A tryptophan on one of the target's helices was the landmark of this site, a broad aromatic side chain with strands and loops nearby. The target was a cyclic nucleotide-binding domain-containing protein from the Terrabacteria group, and the binder was a 65-residue minibinder.

Target sequence: MTLTHDRRVELIGGCPLFHGLDAAGLAAVAAAAIEVEFPAERVIARQGEIGTGFFVVVDGTVRVIRDGIVVAHLGPGEFFGELSLLDGGPRVAQVVADGPSRCLALASWDFERVLREEPGVALSVLRVVAGRLREVTSDHRT

Starting binder sequence: SINELAEREYETFKKWARKQGYAVARELFVLWGAPFAQKYHAKLDMLPDEKSEFGFRLDFTLLPR

Folding the sequences together gives this model.
Amino acid sequence: MTLTHDRRVELIGGCPLFHGLDAAGLAAVAAAAIEVEFPAERVIARQGEIGTGFFVVVDGTVRVIRDGIVVAHLGPGEFFGELSLLDGGPRVAQVVADGPSRCLALASWDFERVLREEPGVALSVLRVVAGRLREVTSDHRT
Amino acid sequence: SINELAEREYETFKKWARKQGYAVARELFVLWGAPFAQKYHAKLDMLPDEKSEFGFRLDFTLLPR
């Protein structure tokens, strides 16, 4: 409720998954997103659980924990949970709010709705994913 | 009360989510609860509750205008 549409678009557009979207596509994804607040020390995502949300940090800091080890701290403009939008698989890391934090969140069901309603978004996301897959297979050694 | 309304609407949402194949998980509480709080101009809190499925419940408090 405190973010303008333009700020939502700016935050969403900064995420690599959405770099290929045009203005209409970014607006559609941004409109589907919701603002969420977390108290200090809230477990937002738990490693091994099925994830249903993608989150961009708006305010505050979260820490990323993998196999019991803090591997990153994410601040405003940074994001987590991107893979959950794509495959609905288990969370690869735990994410915990360091202090009170606010995120822009996109639920899997809202993302799927956007893809059905905006086929251009689906094509753009597919190309990003394909590019990443090409990079991974190019980097593999034989 | 707003919490009674939330409980009814959340039960309806859970039925829909299960029909669509979405797992009913702890993230659903937040991802559903935040839009509800925004719609009604309320603060959302996650409070410990040993009797609840995930050990906590959502609590909504109307904000002053």
């Amino acid at each position: 409720m405190t973010l303008t549409h333009d700020r939502r678009v700016e935050l969403i557009g900064g995420c690599p998954l959405f770099h290929g979207l045009d203005a209409a596509g970014l607006a559609a994804v941004a409109a589907a997103a919701i603002e969420v607040e977390f108290p200090a020390e809230r477990v937002i995502a738990r490693q091994g659980e099925i994830g249903t949300g993608f989150f961009v940090v708006v305010d505050g800091t979260v820490r990323v924990i993998r196999d019991g080890i803090v591997v990153a701290h994410l601040g405003p403009g940074e994001f987590f949970g991107e893979l959950s939008l794509l495959d609905g698989g288990p969370r690869v890391a735990q994410v915990v709010a360091d202090g009170p934090s606010r995120c822009l969140a996109l639920a899997s069901w809202d993302f799927e709705r956007v893809l059905r309603e905006e086929p251009g978004v689906a094509l753009s996301v597919l190309r990003v994913v394909a590019g990443r897959l090409r990079e991974v297979t190019s980097d593999h050694r034989t | 009360s707003i919490n009674e309304l939330a409980e009814r609407e959340y039960e309806t949402f859970k039925k829909w989510a299960r029909k669509q194949g979405y797992a009913v998980a702890r993230e659903l509480f937040v991802l559903w609860g935040a839009p509800f709080a925004q719609k009604y101009h309320a603060k959302l809190d996650m409070l410990p509750d040993e009797k609840s499925e995930f050990g906590f419940r959502l609590d909504f408090t109307l904000l002053p205008r």

All structures and binding effects described here were computed, not measured. Each trial made one edit to the current lead, and the edit was carried forward only if predicted binding improved.

## Trial 1: Pro35 to Lys

The first edit changed Pro35, in the binder's second helix, to Lys. The starting design could not be placed reliably on the target, so the proline's contacts were unknown. Predicted affinity fell. The variant's placement was just as uncertain, leaving no contacts to explain the result.

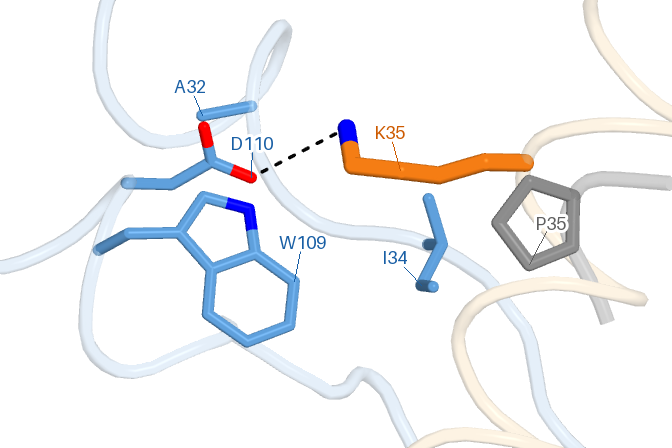
Pro35 to Lys, with the old side chain in gray, the new one in orange, and target Ala32, Ile34, Trp109 and Asp110 in blue. These views use one predicted model apiece and draw its polar contacts as dashes; the text goes by what most predictions agree on, which may be fewer bonds.

## Trial 2: Glu27 to Asp

Changing binder Glu27 to Asp shortened an acidic side chain in the second helix, again with no known partners. Computed binding was essentially unchanged. The pose remained unresolved, and Glu27 was retained.

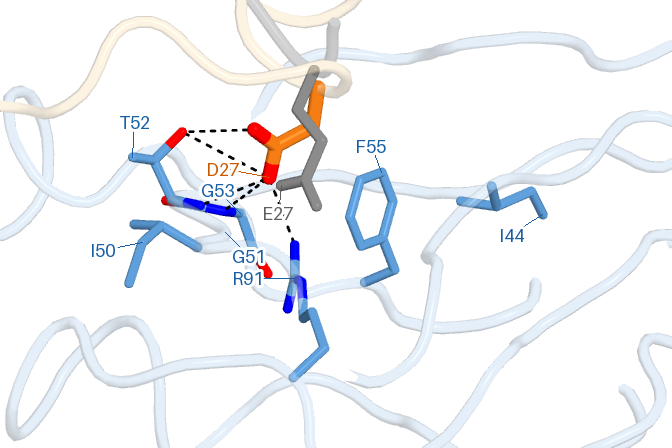
Glu27 to Asp, near target Gly51, Thr52, Gly53 and Arg91.

## Trial 3: Trp16 to Val

In the binder's first helix, Trp16 to Val traded a large aromatic group for a small branched one. The variant was predicted to bind worse. Without a dependable pose for either design, the loss could not be traced to a contact.

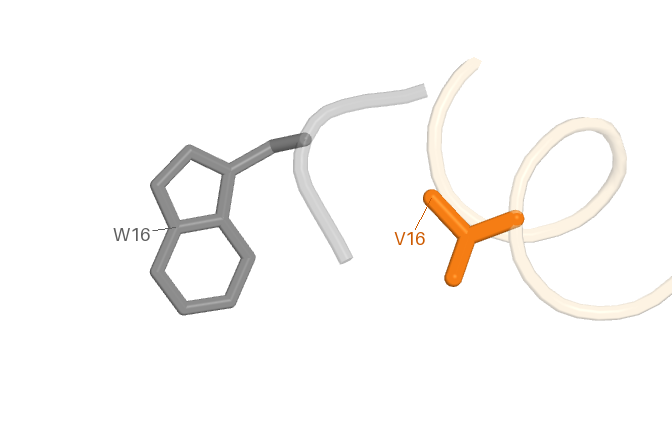
Trp16 to Val, with the old binder laid onto the new pose and no target residue close enough to draw.

## Trial 4: Met46 to Arg

Met46 to Arg put a positive charge in place of a flexible hydrophobic residue on the binder's first strand. Predicted binding was weaker. What either side chain touched remained uncertain.

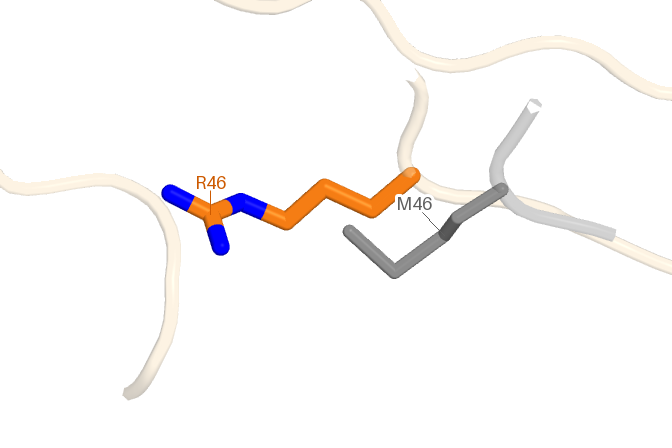
Met46 to Arg, with the old binder superimposed on the new pose and no target residue within drawing range.

## Trial 5: Met46 to Trp

At the same binder position, Met46 to Trp kept the hydrophobic character but added bulk. Computed binding went down. There was still no trustworthy pose to interpret, and the starting design remained the current lead.

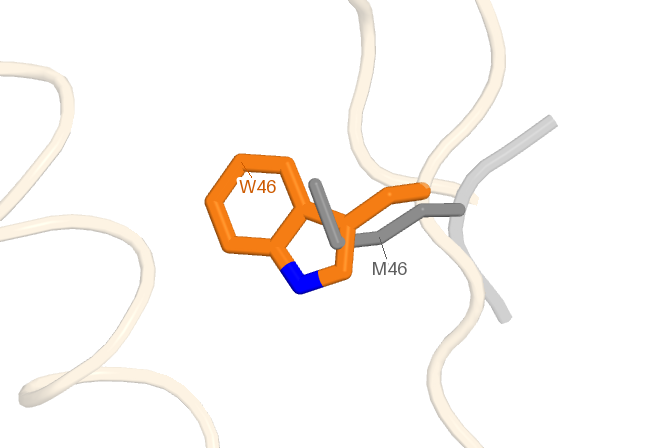
Met46 to Trp, with the old binder overlaid on the new pose and no target residue near enough to show.

## Trial 6: Arg26 to Gly

Arg26 to Gly removed a long, positive side chain, whose contacts were unknown, from the binder's second helix. Predicted affinity rose, and this variant became the current lead.

The binder now had a well-defined pose, although Gly26 itself made no consistent contact. The benefit probably came from removing the arginine, which may have been crowded or repelled near target Arg46.

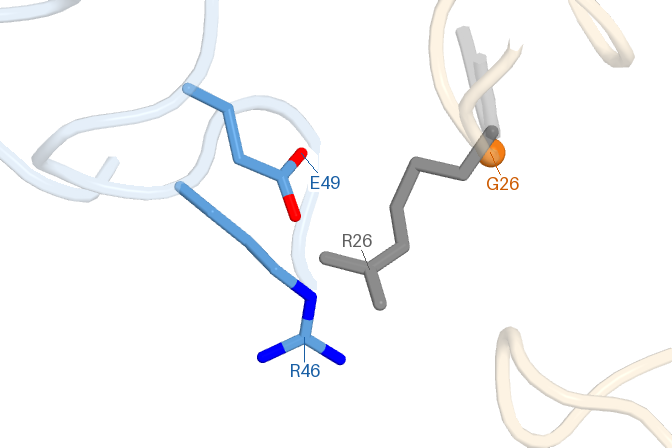
Arg26 to Gly, beside target Arg46 and Glu49.

## Trial 7: Leu28 to Phe

Leu28, in the binder's second helix, rested against target Trp109 and was changed to Phe. Predicted binding was weaker than for the current lead.

Phe28 still met Trp109, but binder Tyr22 lost its contact with target Thr52, and binder Met46 lost target Pro39. The larger ring may have nudged the binder out of position.

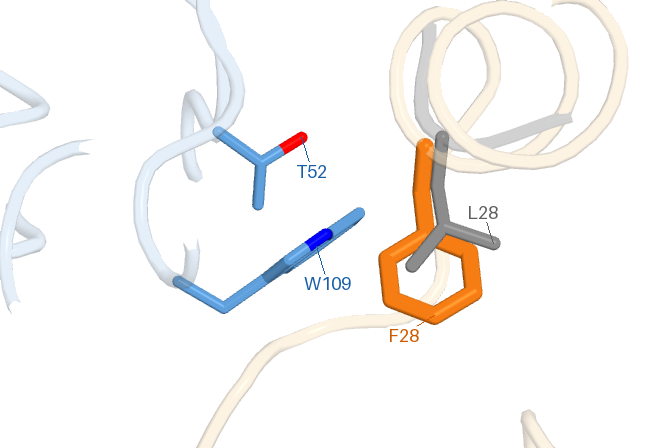
Leu28 to Phe, with target Thr52 and Trp109.

## Trial 8: Pro35 to Lys

Pro35 to Lys was tried again, now in the binder carrying Gly26, where the proline packed against target Ile34. Computed binding went up, and Lys35 joined the current lead.

The lysine kept the Ile34 contact, hydrogen-bonded to the backbone of target Ala32 and formed a salt bridge with target Asp110, though it lay close to the target's positive Arg113. Binder Tyr22 also exchanged target Thr52 for Glu112. The new polar contacts plausibly paid off only once the binder was well seated, which would explain why the same edit had lowered predicted affinity in the starting design.

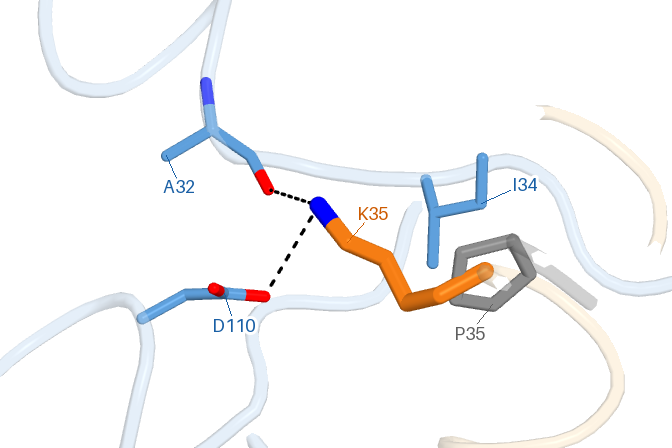
Pro35 to Lys, alongside target Ala32, Ile34 and Asp110.

## Trial 9: Ala34 to Leu

Ala34 to Leu enlarged a residue of the binder's second helix that touched Ile34 on a target strand. Predicted affinity fell sharply.

Leu34 reached both Ile34 and Val36 of the target, but binder Tyr22 lost its packing against target Glu112, as did binder Val30 against target Phe38. The space was probably too tight to admit leucine without shifting the helix.

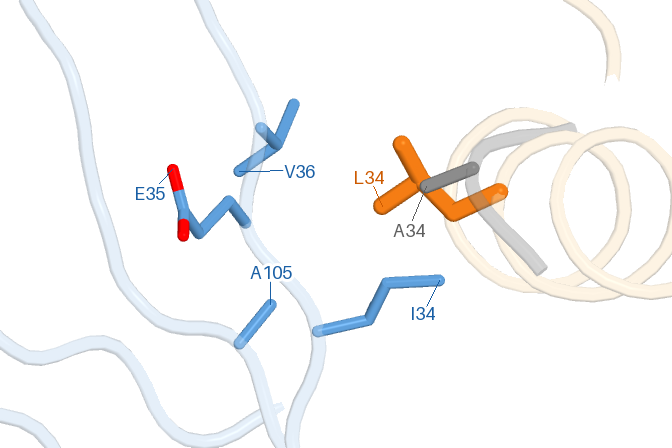
Ala34 to Leu, facing target Ile34, Glu35, Val36 and Ala105.

## Trial 10: Gly26 to Glu

Gly26 to Glu added an acidic side chain at a binder position that had no lasting contact with the target. The variant was predicted to bind better and became the current lead.

Glu26 formed a salt bridge with target Arg46, despite the like charge of target Glu49 nearby. Binder Ala34 gained contact with target Val36, while binder Val30 lost target Phe38 and binder Lys35 lost its hydrogen bond to target Ala32. The order at this position, Glu ahead of Gly ahead of Arg, suggested that complementing the charge of Arg46 mattered.

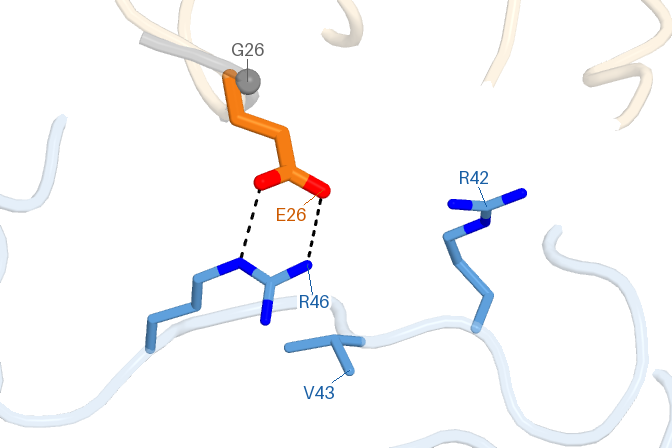
Gly26 to Glu, near target Arg42, Val43 and Arg46.

## Trial 11: Ala34 to Leu

Ala34 to Leu was repeated in the binder carrying Glu26, where the alanine touched target Ile34 and Val36. Predicted binding was far weaker.

Leucine found no new partners. Binder Leu31 gained target Thr52, but the binder's strand residues Met46 and Phe56 parted from target Phe38 and Arg42, respectively. In both backgrounds, extra bulk here seemed to disturb packing elsewhere.

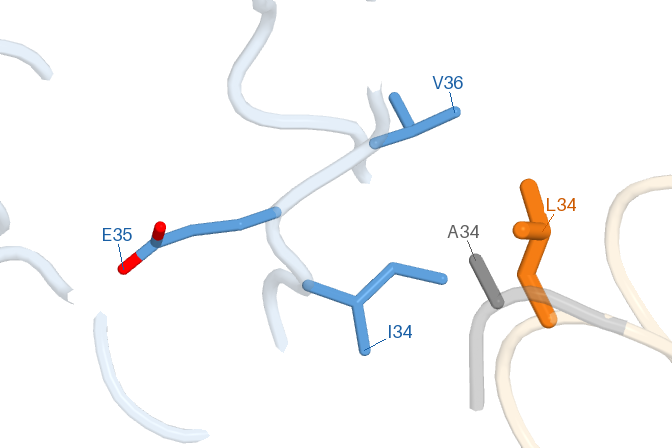
Ala34 to Leu, against target Ile34, Glu35 and Val36.

## Trial 12: Glu27 to Leu

Binder Glu27 lay against target Gly51, hydrogen-bonded to the backbone of Thr52 and Gly53, and formed a salt bridge with Arg91. When it was changed to Leu, computed binding went down steeply.

Leu27 touched only target Phe55, and binder Tyr22 and Ala23 lost their packing with target Glu112 and Ile50, respectively. A hydrophobic contact apparently could not replace a carboxylate that satisfied both backbone groups and a positive charge.

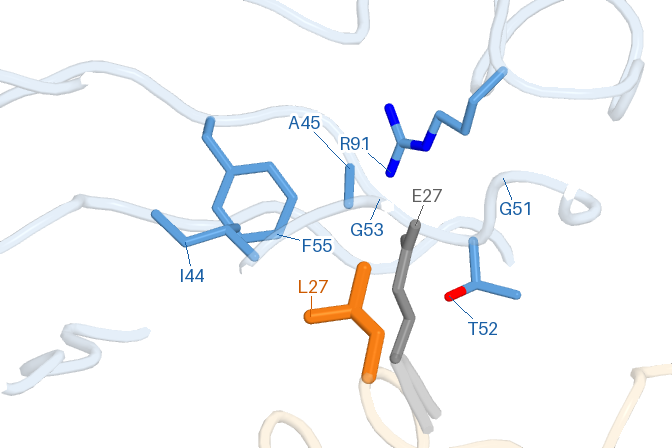
Glu27 to Leu, among target Gly51, Thr52, Gly53, Phe55 and Arg91.

## Trial 13: Trp16 to Ala

Trp16 to Ala removed a ring system in the binder's first helix that leaned on target Trp109. Predicted affinity fell. Ala16 made no persistent contact with the target, so the likely cost was lost aromatic packing. The earlier valine result was consistent with a need for size here.

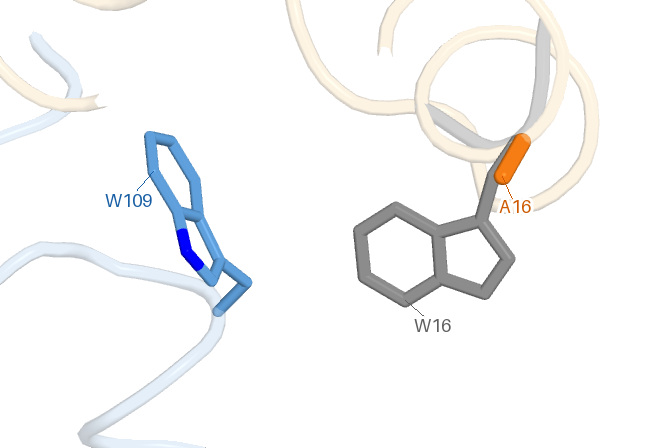
Trp16 to Ala, next to target Trp109.

## Trial 14: Glu26 to Phe

Glu26 to Phe put an aromatic ring in place of the binder's salt-bridge partner for target Arg46. The variant was predicted to bind much worse.

Phe26 spread along the target loop from Val43 to Arg46, and binder Val30 regained target Phe38. However, the salt bridge was gone, and binder Ala34 and Lys35 no longer packed against target Val36 and Asp110, respectively. Charge pairing seemed to be worth more here than covering surface with a bulky group.

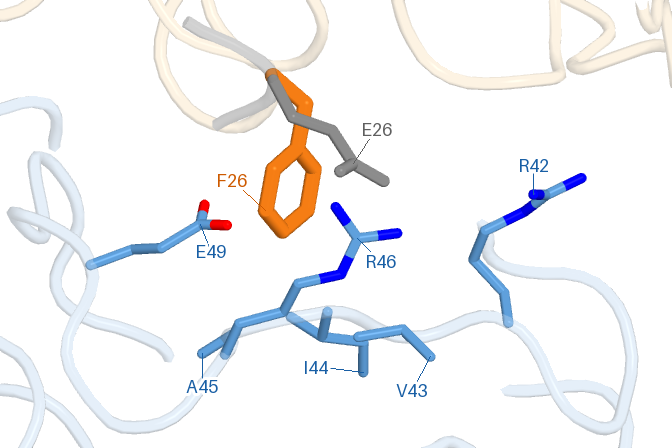
Glu26 to Phe, beside target Val43, Ile44, Ala45 and Arg46.

## Trial 15: Tyr22 to Lys

Tyr22, in the loop between the binder's helices, was changed to Lys. It had packed against target Ser108, Trp109 and Glu112, with a hydrogen bond to the last. Predicted binding was weaker.

Lys22 formed a salt bridge with Glu112, and binder Leu31 picked up target Thr52, but the ring's packing disappeared. The new charge pair probably could not repay that loss.

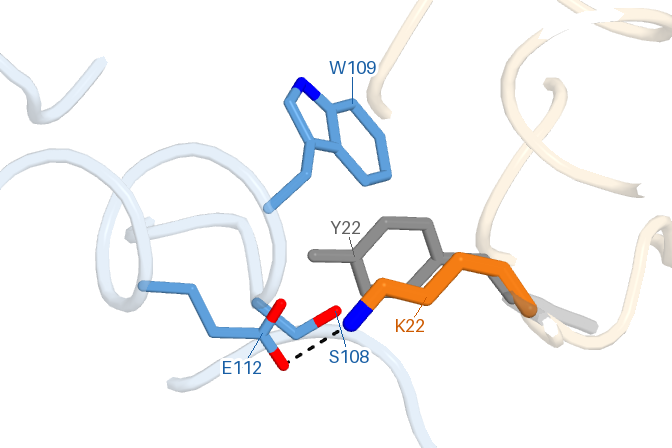
Tyr22 to Lys, with target Ser108, Trp109 and Glu112.

## Trial 16: Glu27 to Ser

Glu27 to Ser placed a small polar group where the binder had engaged target Arg91 and the backbone of Thr52 and Gly53. Predicted affinity fell a long way. Ser27 made only a hydrogen bond to Thr52, presumably lacking the reach and charge to do more.

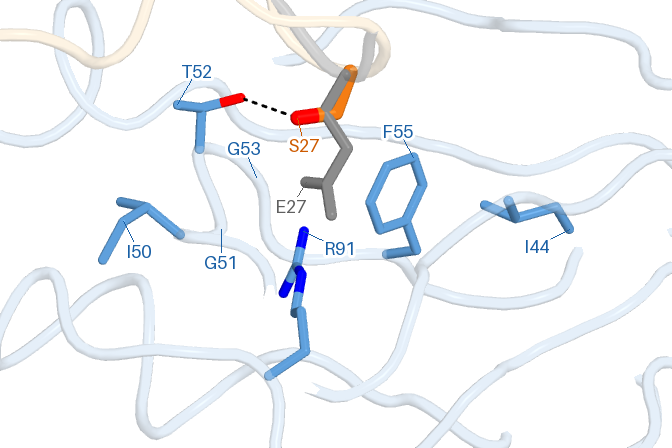
Glu27 to Ser, near target Gly51, Thr52, Gly53 and Arg91.

## Trial 17: Glu27 to Trp

Glu27 to Trp offered a large aromatic side chain to the same target backbone groups and Arg91. Computed binding went down greatly, and the binder could no longer be placed with confidence. No new contacts could be read, but loss of the carboxylate was a likely cause, as with leucine and serine.

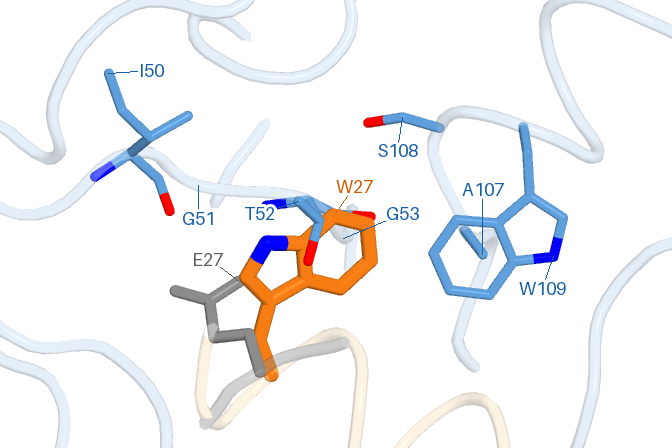
Glu27 to Trp, with the variant laid onto the earlier design's pose near target Ile50, Gly51, Thr52, Gly53 and Trp109.

## The best design and what the target favored

The best design came from trial 10 and differed from the start by Arg26 to Glu and Pro35 to Lys. It was predicted to bind far better than the starting design, with a confidently modelled interface.

Final binder sequence: SINELAEREYETFKKWARKQGYAVAEELFVLWGAKFAQKYHAKLDMLPDEKSEFGFRLDFTLLPR

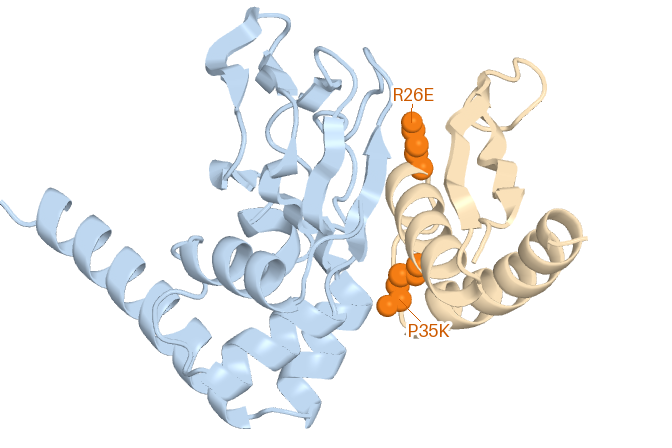
The whole final complex, with the target in pale blue, the binder in pale orange and the side chains that differ from the start as orange spheres.

The predictions favored a binder whose second helix matched the target's charges. Glu27 paired with target Arg91 and the backbone of Thr52 and Gly53, Glu26 with target Arg46, and Lys35 with target Asp110. Aspartate at position 27 made little difference, but was tested only before the binder had a reliable pose.

Around target Trp109, the predictions favored aromatic residues at binder positions 16 and 22, and leucine over phenylalanine at 28. Binder Phe13 and Leu31 completed that cluster, though neither was varied. Elsewhere, the binder's small Ala34 fitted against target Ile34 and Val36, while its Met46 and Phe56 lay against target Arg42.

The changes to avoid, by these predictions, were an uncharged residue at binder position 27, arginine or phenylalanine at 26, added bulk at 28 or 34, and loss of the rings at 16 or 22.